Engineer: The target is Cys-tRNA(Pro)/Cys-tRNA(Cys) deacylase: MIVKARAGLPDGREEDQTARKENKTNAMRELEREKIPYVCHTYECDEFTDGVQVADLLHLSHELVYKTLVCEGNDRNYYVFVLPVEEELDLKKCAKSVGVKSLSMIHVKDINKVTGYVRGGCTAIGMKKRYVTRIDDSARKLPRMIVSGGRLGTQMELKPEDLCQAAGAEFASLT

The starting minibinder is: MTPRASLTSEQMRRIRRLLRPQLRREKYDSTLQSDIIRELYEQPPEGATMEELEEFFPAQLEEAIERHRARQ

Backbone model:
Amino acid sequence: MIVKARAGLPDGREEDQTARKENKTNAMRELEREKIPYVCHTYECDEFTDGVQVADLLHLSHELVYKTLVCEGNDRNYYVFVLPVEEELDLKKCAKSVGVKSLSMIHVKDINKVTGYVRGGCTAIGMKKRYVTRIDDSARKLPRMIVSGGRLGTQMELKPEDLCQAAGAEFASLT
Amino acid sequence: MTPRASLTSEQMRRIRRLLRPQLRREKYDSTLQSDIIRELYEQPPEGATMEELEEFFPAQLEEAIERHRARQ
């Protein structure tokens, strides 16, 4: 039961406020530090595991939902790419966008070490290090976009330009 | 033309939509789906029609899922 009736004075319970503060991810902390507005969407992650299912749950166009993928370049540096959940990276375009000869996606087992996030909760905002980041050009035309909030079951809605600011990113053709 | 594009973006989108129901049944998040799909795209049949690709990839996905489960 999520909803509780409260007719009188609370019995000293501030659990909702405390729980919200404990649930902030690095990405949320970074956006708030920069005073960037965002809307947080939460859902039960054991029922919805990919962005298409999340878009359906939230009654959003699939075009608004983006995933974050991490690649390693031939130069052994990491590069972050944000693209629509229904698309896949064109690794040649991605390599061009960051000025390397070739890229490969990192193994999912390495996501936590590289980003500080868990698989399925990876976002370009607030990673362990500031990696060169590109957002697919499709996002330019959107008034708002949806990305992971940095935890399973959490999505953040914000302006594409604000994501660029928060992640230090540039737009590029990725797909 | 740099010869890495054995599949077009449109072909990849169609194949991803074809494979998504099975990947969803495995409860794979979008990141893992992309990793598995990338692995599949590395060896498409040369010169295959879209119809041939639609037969090829479901069988390859079954093998990739089994490999992923073994690594769990």
């Amino acid at each position: 039961m999520i909803v509780k009736a409260r007719a009188g004075l609370p019995d000293g319970r501030e659990e909702d406020q405390t729980a919200r503060k404990e649930n902030k991810t690095n990405a949320m902390r970074e956006l708030e530090r920069e005073k960037i507005p965002y809307v947080c969407h939460t859902y039960e992650c054991d029922e919805f595991t990919d962005g298409v299912q999340v878009a359906d749950l939230l009654h959003l166009s699939h075009e608004l939902v983006y995933k974050t993928l991490v690649c390693e370049g031939n130069d052994r540096n990491y590069y972050v790419f944000v693209l629509p959940v229904e698309e896949e990276l064109d690794l040649k375009k991605c390599a061009k966008s960051v000025g390397v000869k070739s890229l490969s996606m990192i193994h999912v087992k390495d996501i936590n070490k590289v980003t500080g996030y868990v698989r399925g909760g990876c976002t370009a905002i607030g990673m362990k290090k500031r990696y060169v980041t590109r957002i697919d050009d499709s996002a330019r035309k959107l008034p708002r976009m949806i990305v992971s909030g940095g935890r399973l079951g959490t999505q953040m809605e914000l302006k594409p330009e604000d994501l660029c600011q928060a992640a230090g990113a540039e737009f590029a053709s990725l797909t | 033309m740099t010869p890495r594009a054995s599949l077009t973006s449109e072909q990849m989108r169609r194949i991803r939509r074809l494979l998504r129901p099975q990947l969803r049944r495995e409860k794979y998040d979008s990141t893992l789906q992309s990793d598995i799909i990338r692995e599949l795209y590395e060896q498409p049949p040369e010169g295959a029609t879209m119809e041939e690709l639609e037969e090829f990839f479901p069988a390859q996905l079954e093998e990739a899922i089994e490999r992923h489960r073994a690594r769990q």

Analyst: All structures and outcomes here are computed predictions, not measurements.

Engineer: If we introduce K27Y in the binder's loop, should we expect an improvement?

Analyst: No, expect a decline. K27 hydrogen-bonds to the backbone of target D46, in an acidic loop. Tyrosine lacks its charged tip, which may matter, but the variant has no reliable pose to show new contacts.

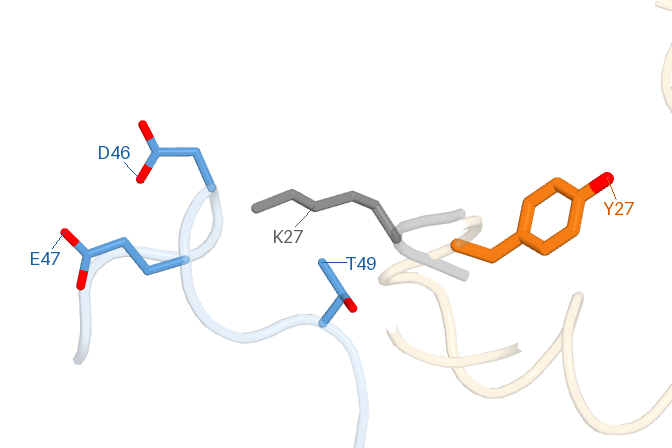
K27Y overlaid on the earlier pose, with the old side chain gray, the new one orange, and target D46, E47 and T49 blue. Only one of the repeated predictions is pictured each time, with dashes for its possible hydrogen bonds; a bond that most other predictions lack is treated as absent in the text.

Engineer: Is the K27E variant a poorer binder than the running best?

Analyst: Yes, it is predicted to be poorer. Its placement is uncertain, but a negative charge near target D46 and E47 is plausibly repelled.

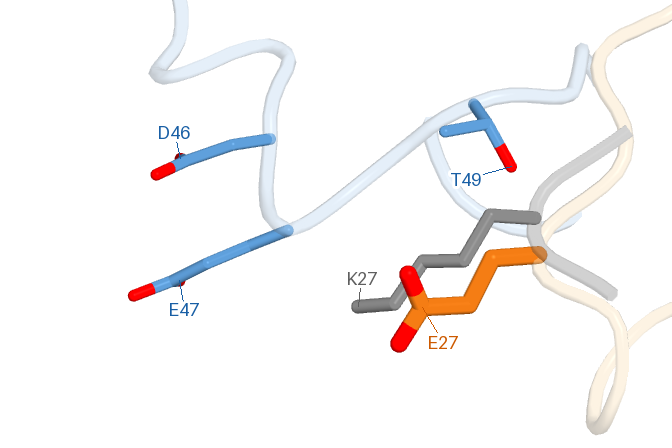
K27E overlaid on the earlier pose, with target D46, E47 and T49.

Engineer: Is K27I harmful or helpful to the complex?

Analyst: Harmful in the prediction, again without a dependable pose. Aromatic, acidic and aliphatic replacements all fall short, suggesting that this target loop favors lysine's positive charge.

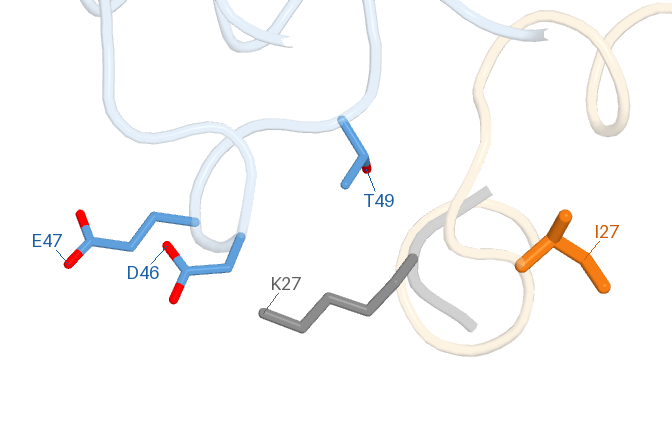
K27I overlaid on the earlier pose, with target D46, E47 and T49.

Engineer: True or false: S9D with R13V, in the binder's first helix, changes binding very little.

Analyst: False; predicted binding deteriorates. S9 only grazes target T175, while R13 forms a salt bridge with target E87. The new geometry is unclear. Valine cannot keep that bridge, a likely cost, though aspartate could also contribute.

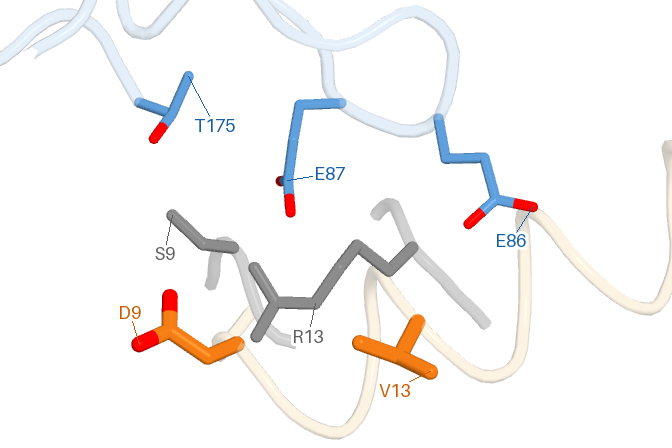
S9D and R13V overlaid on the earlier pose, with target E86, E87 and T175.

Engineer: How would R20D with R38K change the interaction?

Analyst: It is expected to weaken it. R20 lies against target V52 and pairs with E86, while R38, in the binder's second helix, rests on target M105. Aspartate might repel E86, but with two swaps and no trustworthy pose, the cause stays open.

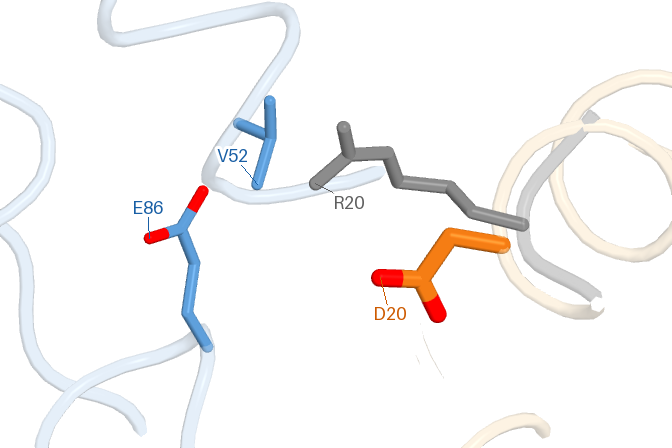
R20D overlaid on the earlier pose, with target V52 and E86.

Engineer: Is binding diminished in the Y28Q variant?

Analyst: Yes, modelled binding is diminished. This binder loop residue hydrogen-bonds to target T49 through its own backbone, which glutamine could do too. The variant's pose is unresolved, and the contacts don't explain the decline.

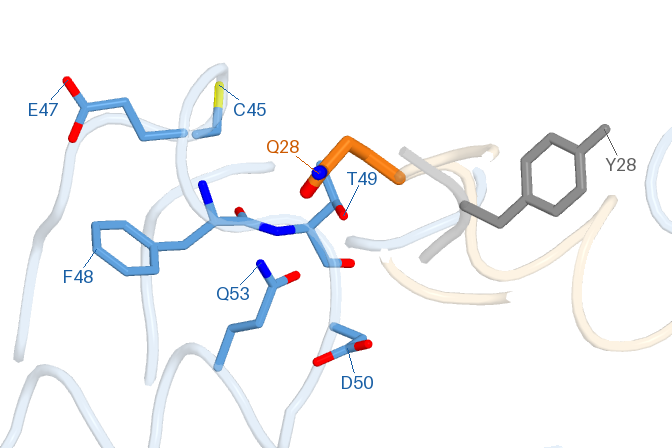
Y28Q overlaid on the earlier pose, with target F48, T49, D50 and Q53.

Engineer: Should we expect S30D, in the second helix, to improve the binder?

Analyst: Yes, improvement is expected, and it replaces the start as the running best. Like serine, aspartate hydrogen-bonds to the backbone of target G51 and touches K67. Attraction to that lysine may outweigh its new closeness to the negative target D50.

Elsewhere, binder R16 and K27 gain salt bridges to target E87 and E47 respectively, while binder Y28 loses its bond to target T49 and binder T31 leaves target R119. The benefit may therefore be spread across the interface.

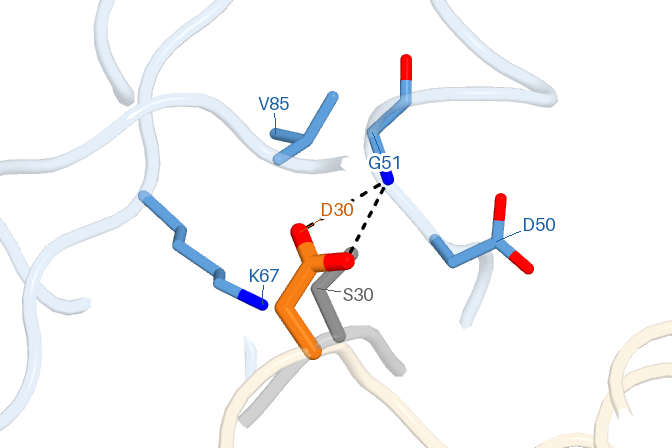
S30D with target D50, G51, K67 and V85.

Engineer: Is the D35I variant a poorer binder than the running best?

Analyst: No, it is predicted to be better, and the swap is kept alongside S30D. Aspartate at this second-helix position hardly reaches target M105, whereas isoleucine settles against it. A hydrophobic side chain probably suits methionine better than a charge that prefers water.

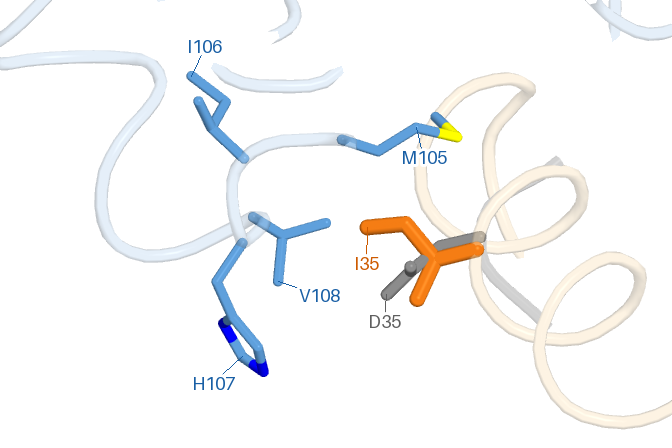
D35I with target M105, I106, H107 and V108.

Engineer: Does Q33D harm or help the complex?

Analyst: It does great harm in the prediction. Q33, in the second helix, touches target D50 and hydrogen-bonds to it. No convincing pose emerges, but replacing a hydrogen-bond donor with an acid likely turns attraction into repulsion.

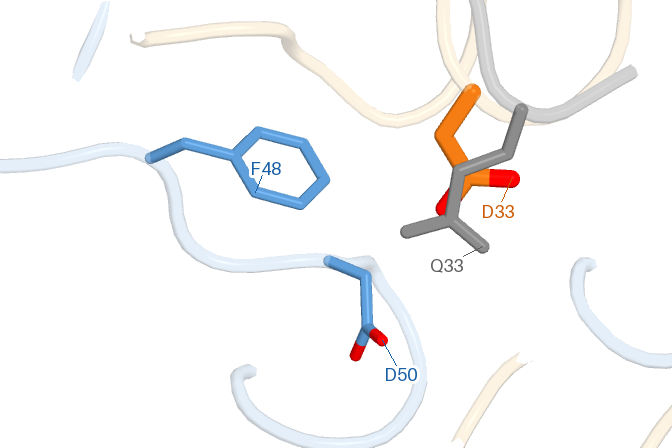
Q33D with target F48 and D50.

Engineer: True or false: T31Q with S34D, in the same helix, changes binding very little.

Analyst: True, as modelled, so the running best stands. Q31 keeps threonine's contacts with target V108 and I111, adds L69 and M105, and hydrogen-bonds to the target backbone at V70 and I106. D34 trades serine's hydrogen bonds to target K67 and E88 for a salt bridge with K67. The swaps could each be neutral, or they could cancel.

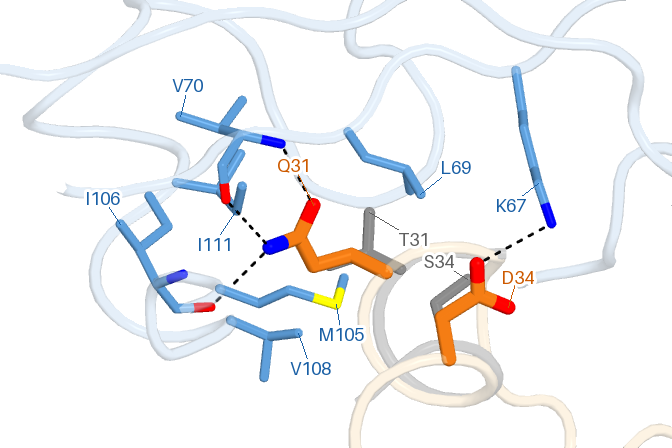
T31Q and S34D with target K67, L69, V70, M105 and I106.

Engineer: How would S34D alone change the interaction?

Analyst: It would weaken it, by the prediction. Aspartate stays against target L69 and M105 and bridges to K67, but gives up the bond to E88. Binder Y41 gains contact with target E88, and binder T31 loses target I111. A salt bridge may not repay placing a charge among hydrophobic and acidic neighbors. This suggests that T31Q offsets a cost in the paired variant.

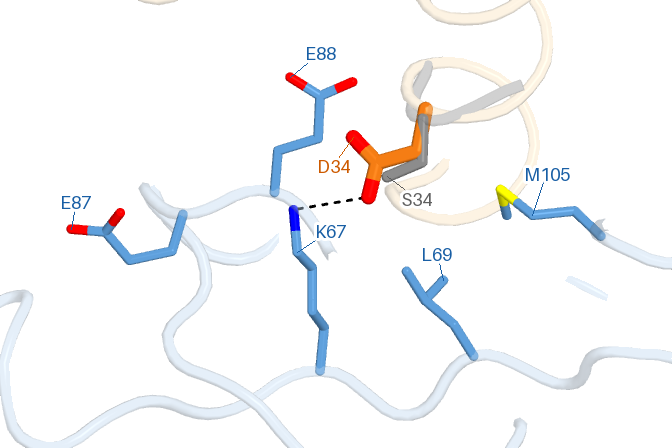
S34D with target K67, L69, E88 and M105.

Engineer: Is binding diminished with D30R and I35M together?

Analyst: Yes, predicted binding is greatly diminished, with no reliable pose. Arginine would put a bulky positive group where D30 meets target G51 and K67, and methionine could alter the fit of I35 against target M105. Their effects can't be separated.

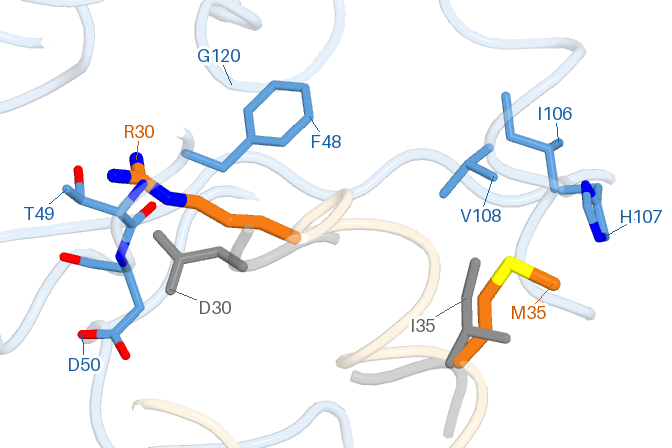
D30R and I35M overlaid on the earlier pose, with target D50, I106, V108 and G120.

Engineer: If we introduce S34R, should the binder improve?

Analyst: No, expect a steep decline. The new contacts are uncertain, but arginine may crowd target L69 and M105 and repel K67. Since both charges fare worse than serine, this spot seems to prefer something small, polar and neutral.

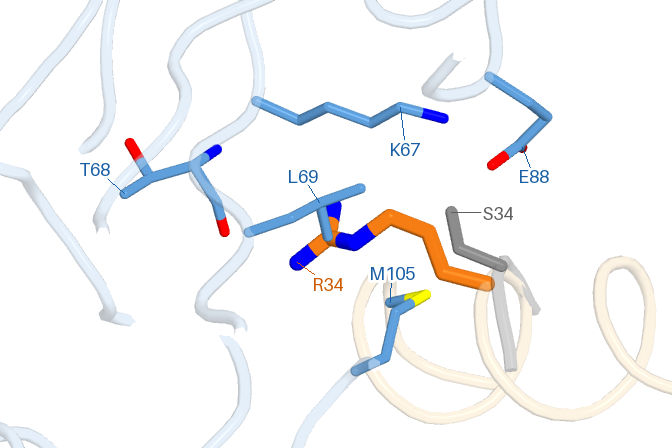
S34R overlaid on the earlier pose, with target K67, L69, E88 and M105.

Engineer: Is the variant with T31Q and R38L poorer than the running best?

Analyst: No, it is computed to bind better, and both swaps carry forward. Q31 again bonds to the target backbone at V70 and I106. R38 in the previous best bonds to the backbone of target L89 and touches L91; leucine drops that bond and nestles among target E88, L91 and M105.

The pair wins even though binder D29 and S34 lose hydrogen bonds to target G120 and K67 respectively. Neither swap can take sole credit.

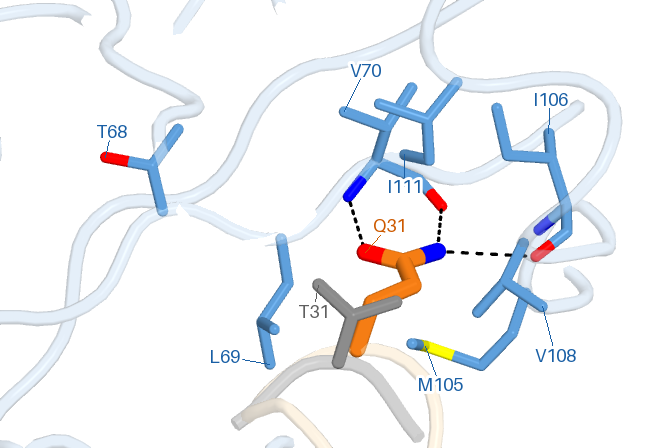
T31Q with target V70, M105, I106, V108 and I111.

Engineer: Is K27G with D30E harmful or helpful?

Analyst: It is predicted to be harmful. Glycine gives up lysine's salt bridge to target E47 and only brushes F48. Binder E30 keeps the bond to target G51 and gains a bridge to K67, but lies near the like-charged D50. Losing lysine fits the earlier declines at position 27, though the longer acid may share the blame.

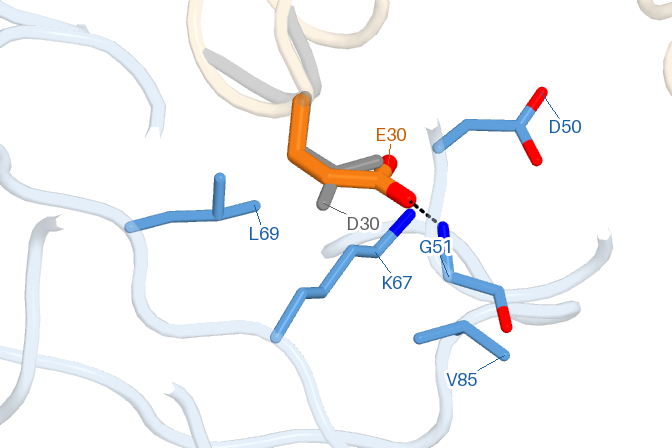
D30E with target D50, G51 and K67.

Engineer: True or false: compared with the running best, Q31I makes little difference.

Analyst: False; modelled binding deteriorates. Isoleucine touches target L69 and I111, but loses glutamine's contacts with M105 and V108 and its bonds to V70 and I106. An amide can both donate and accept hydrogen bonds, which probably suits the target backbone available within this hydrophobic patch.

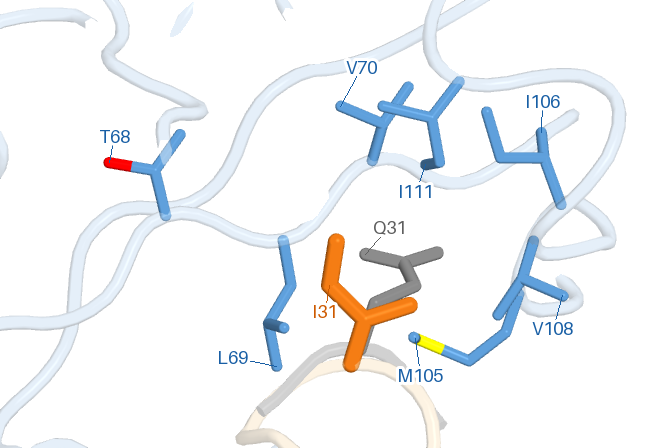
Q31I with target L69, V70, I106 and I111.

Engineer: How would R13N with R20I change the interaction?

Analyst: The prediction is a weaker one. In the first helix, N13 scarcely reaches target E87, where arginine makes a salt bridge. R20 rests on target V52, but I20 finds no lasting partner. Both replacements may be too short, though their shares are unknown.

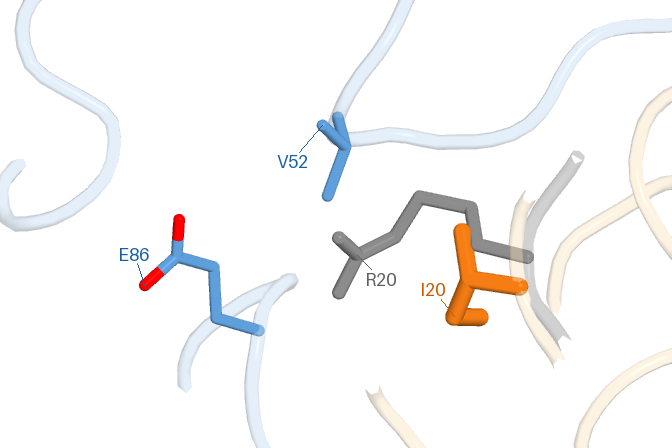
R20I with target V52 and E86.

Engineer: Which design ranks best overall?

Analyst: The one carrying S30D, T31Q, D35I and R38L, which has a confidently modelled interface and is predicted to bind far better than the start: MTPRASLTSEQMRRIRRLLRPQLRREKYDDQLQSIIILELYEQPPEGATMEELEEFFPAQLEEAIERHRARQ

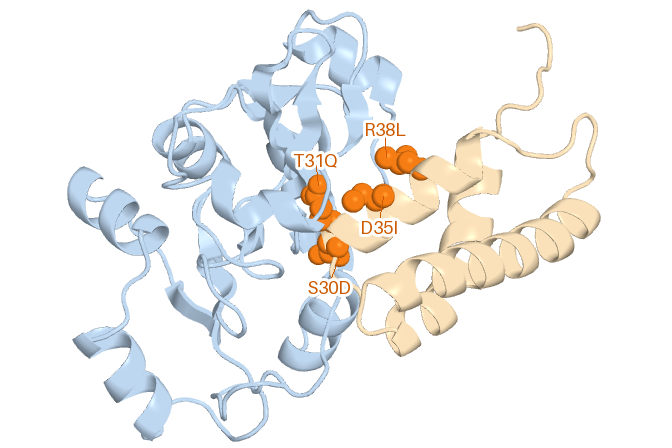
The final complex, with the target pale blue, the binder pale orange, and side chains that differ from the start as orange spheres.

Engineer: What does this target want from a binder?

Analyst: The predictions favor long, positive side chains along the binder's first helix and loop. R13 and R16 pair with target E87, R24 with target D50, and K27 with target E47, while R20 reaches target V52. Binder D29 supplies the opposite charge for target R119.

In the second helix, they favor aspartate at 30 beside target K67, glutamine at 31 for the backbone of target V70 and I106, a neutral amide at 33 beside target D50, and a small serine at 34 bonding to target E88. Hydrophobic residues at 35 and 38 cover target M105 and L91, though the evidence for leucine at 38 comes only from a paired swap.

They disfavor removing the binder's lysine at 27, placing an acid at 33, or putting either charge at 34. Paired swaps also caution against shortening the arginines at 13 and 20, or putting a longer or positive side chain at 30.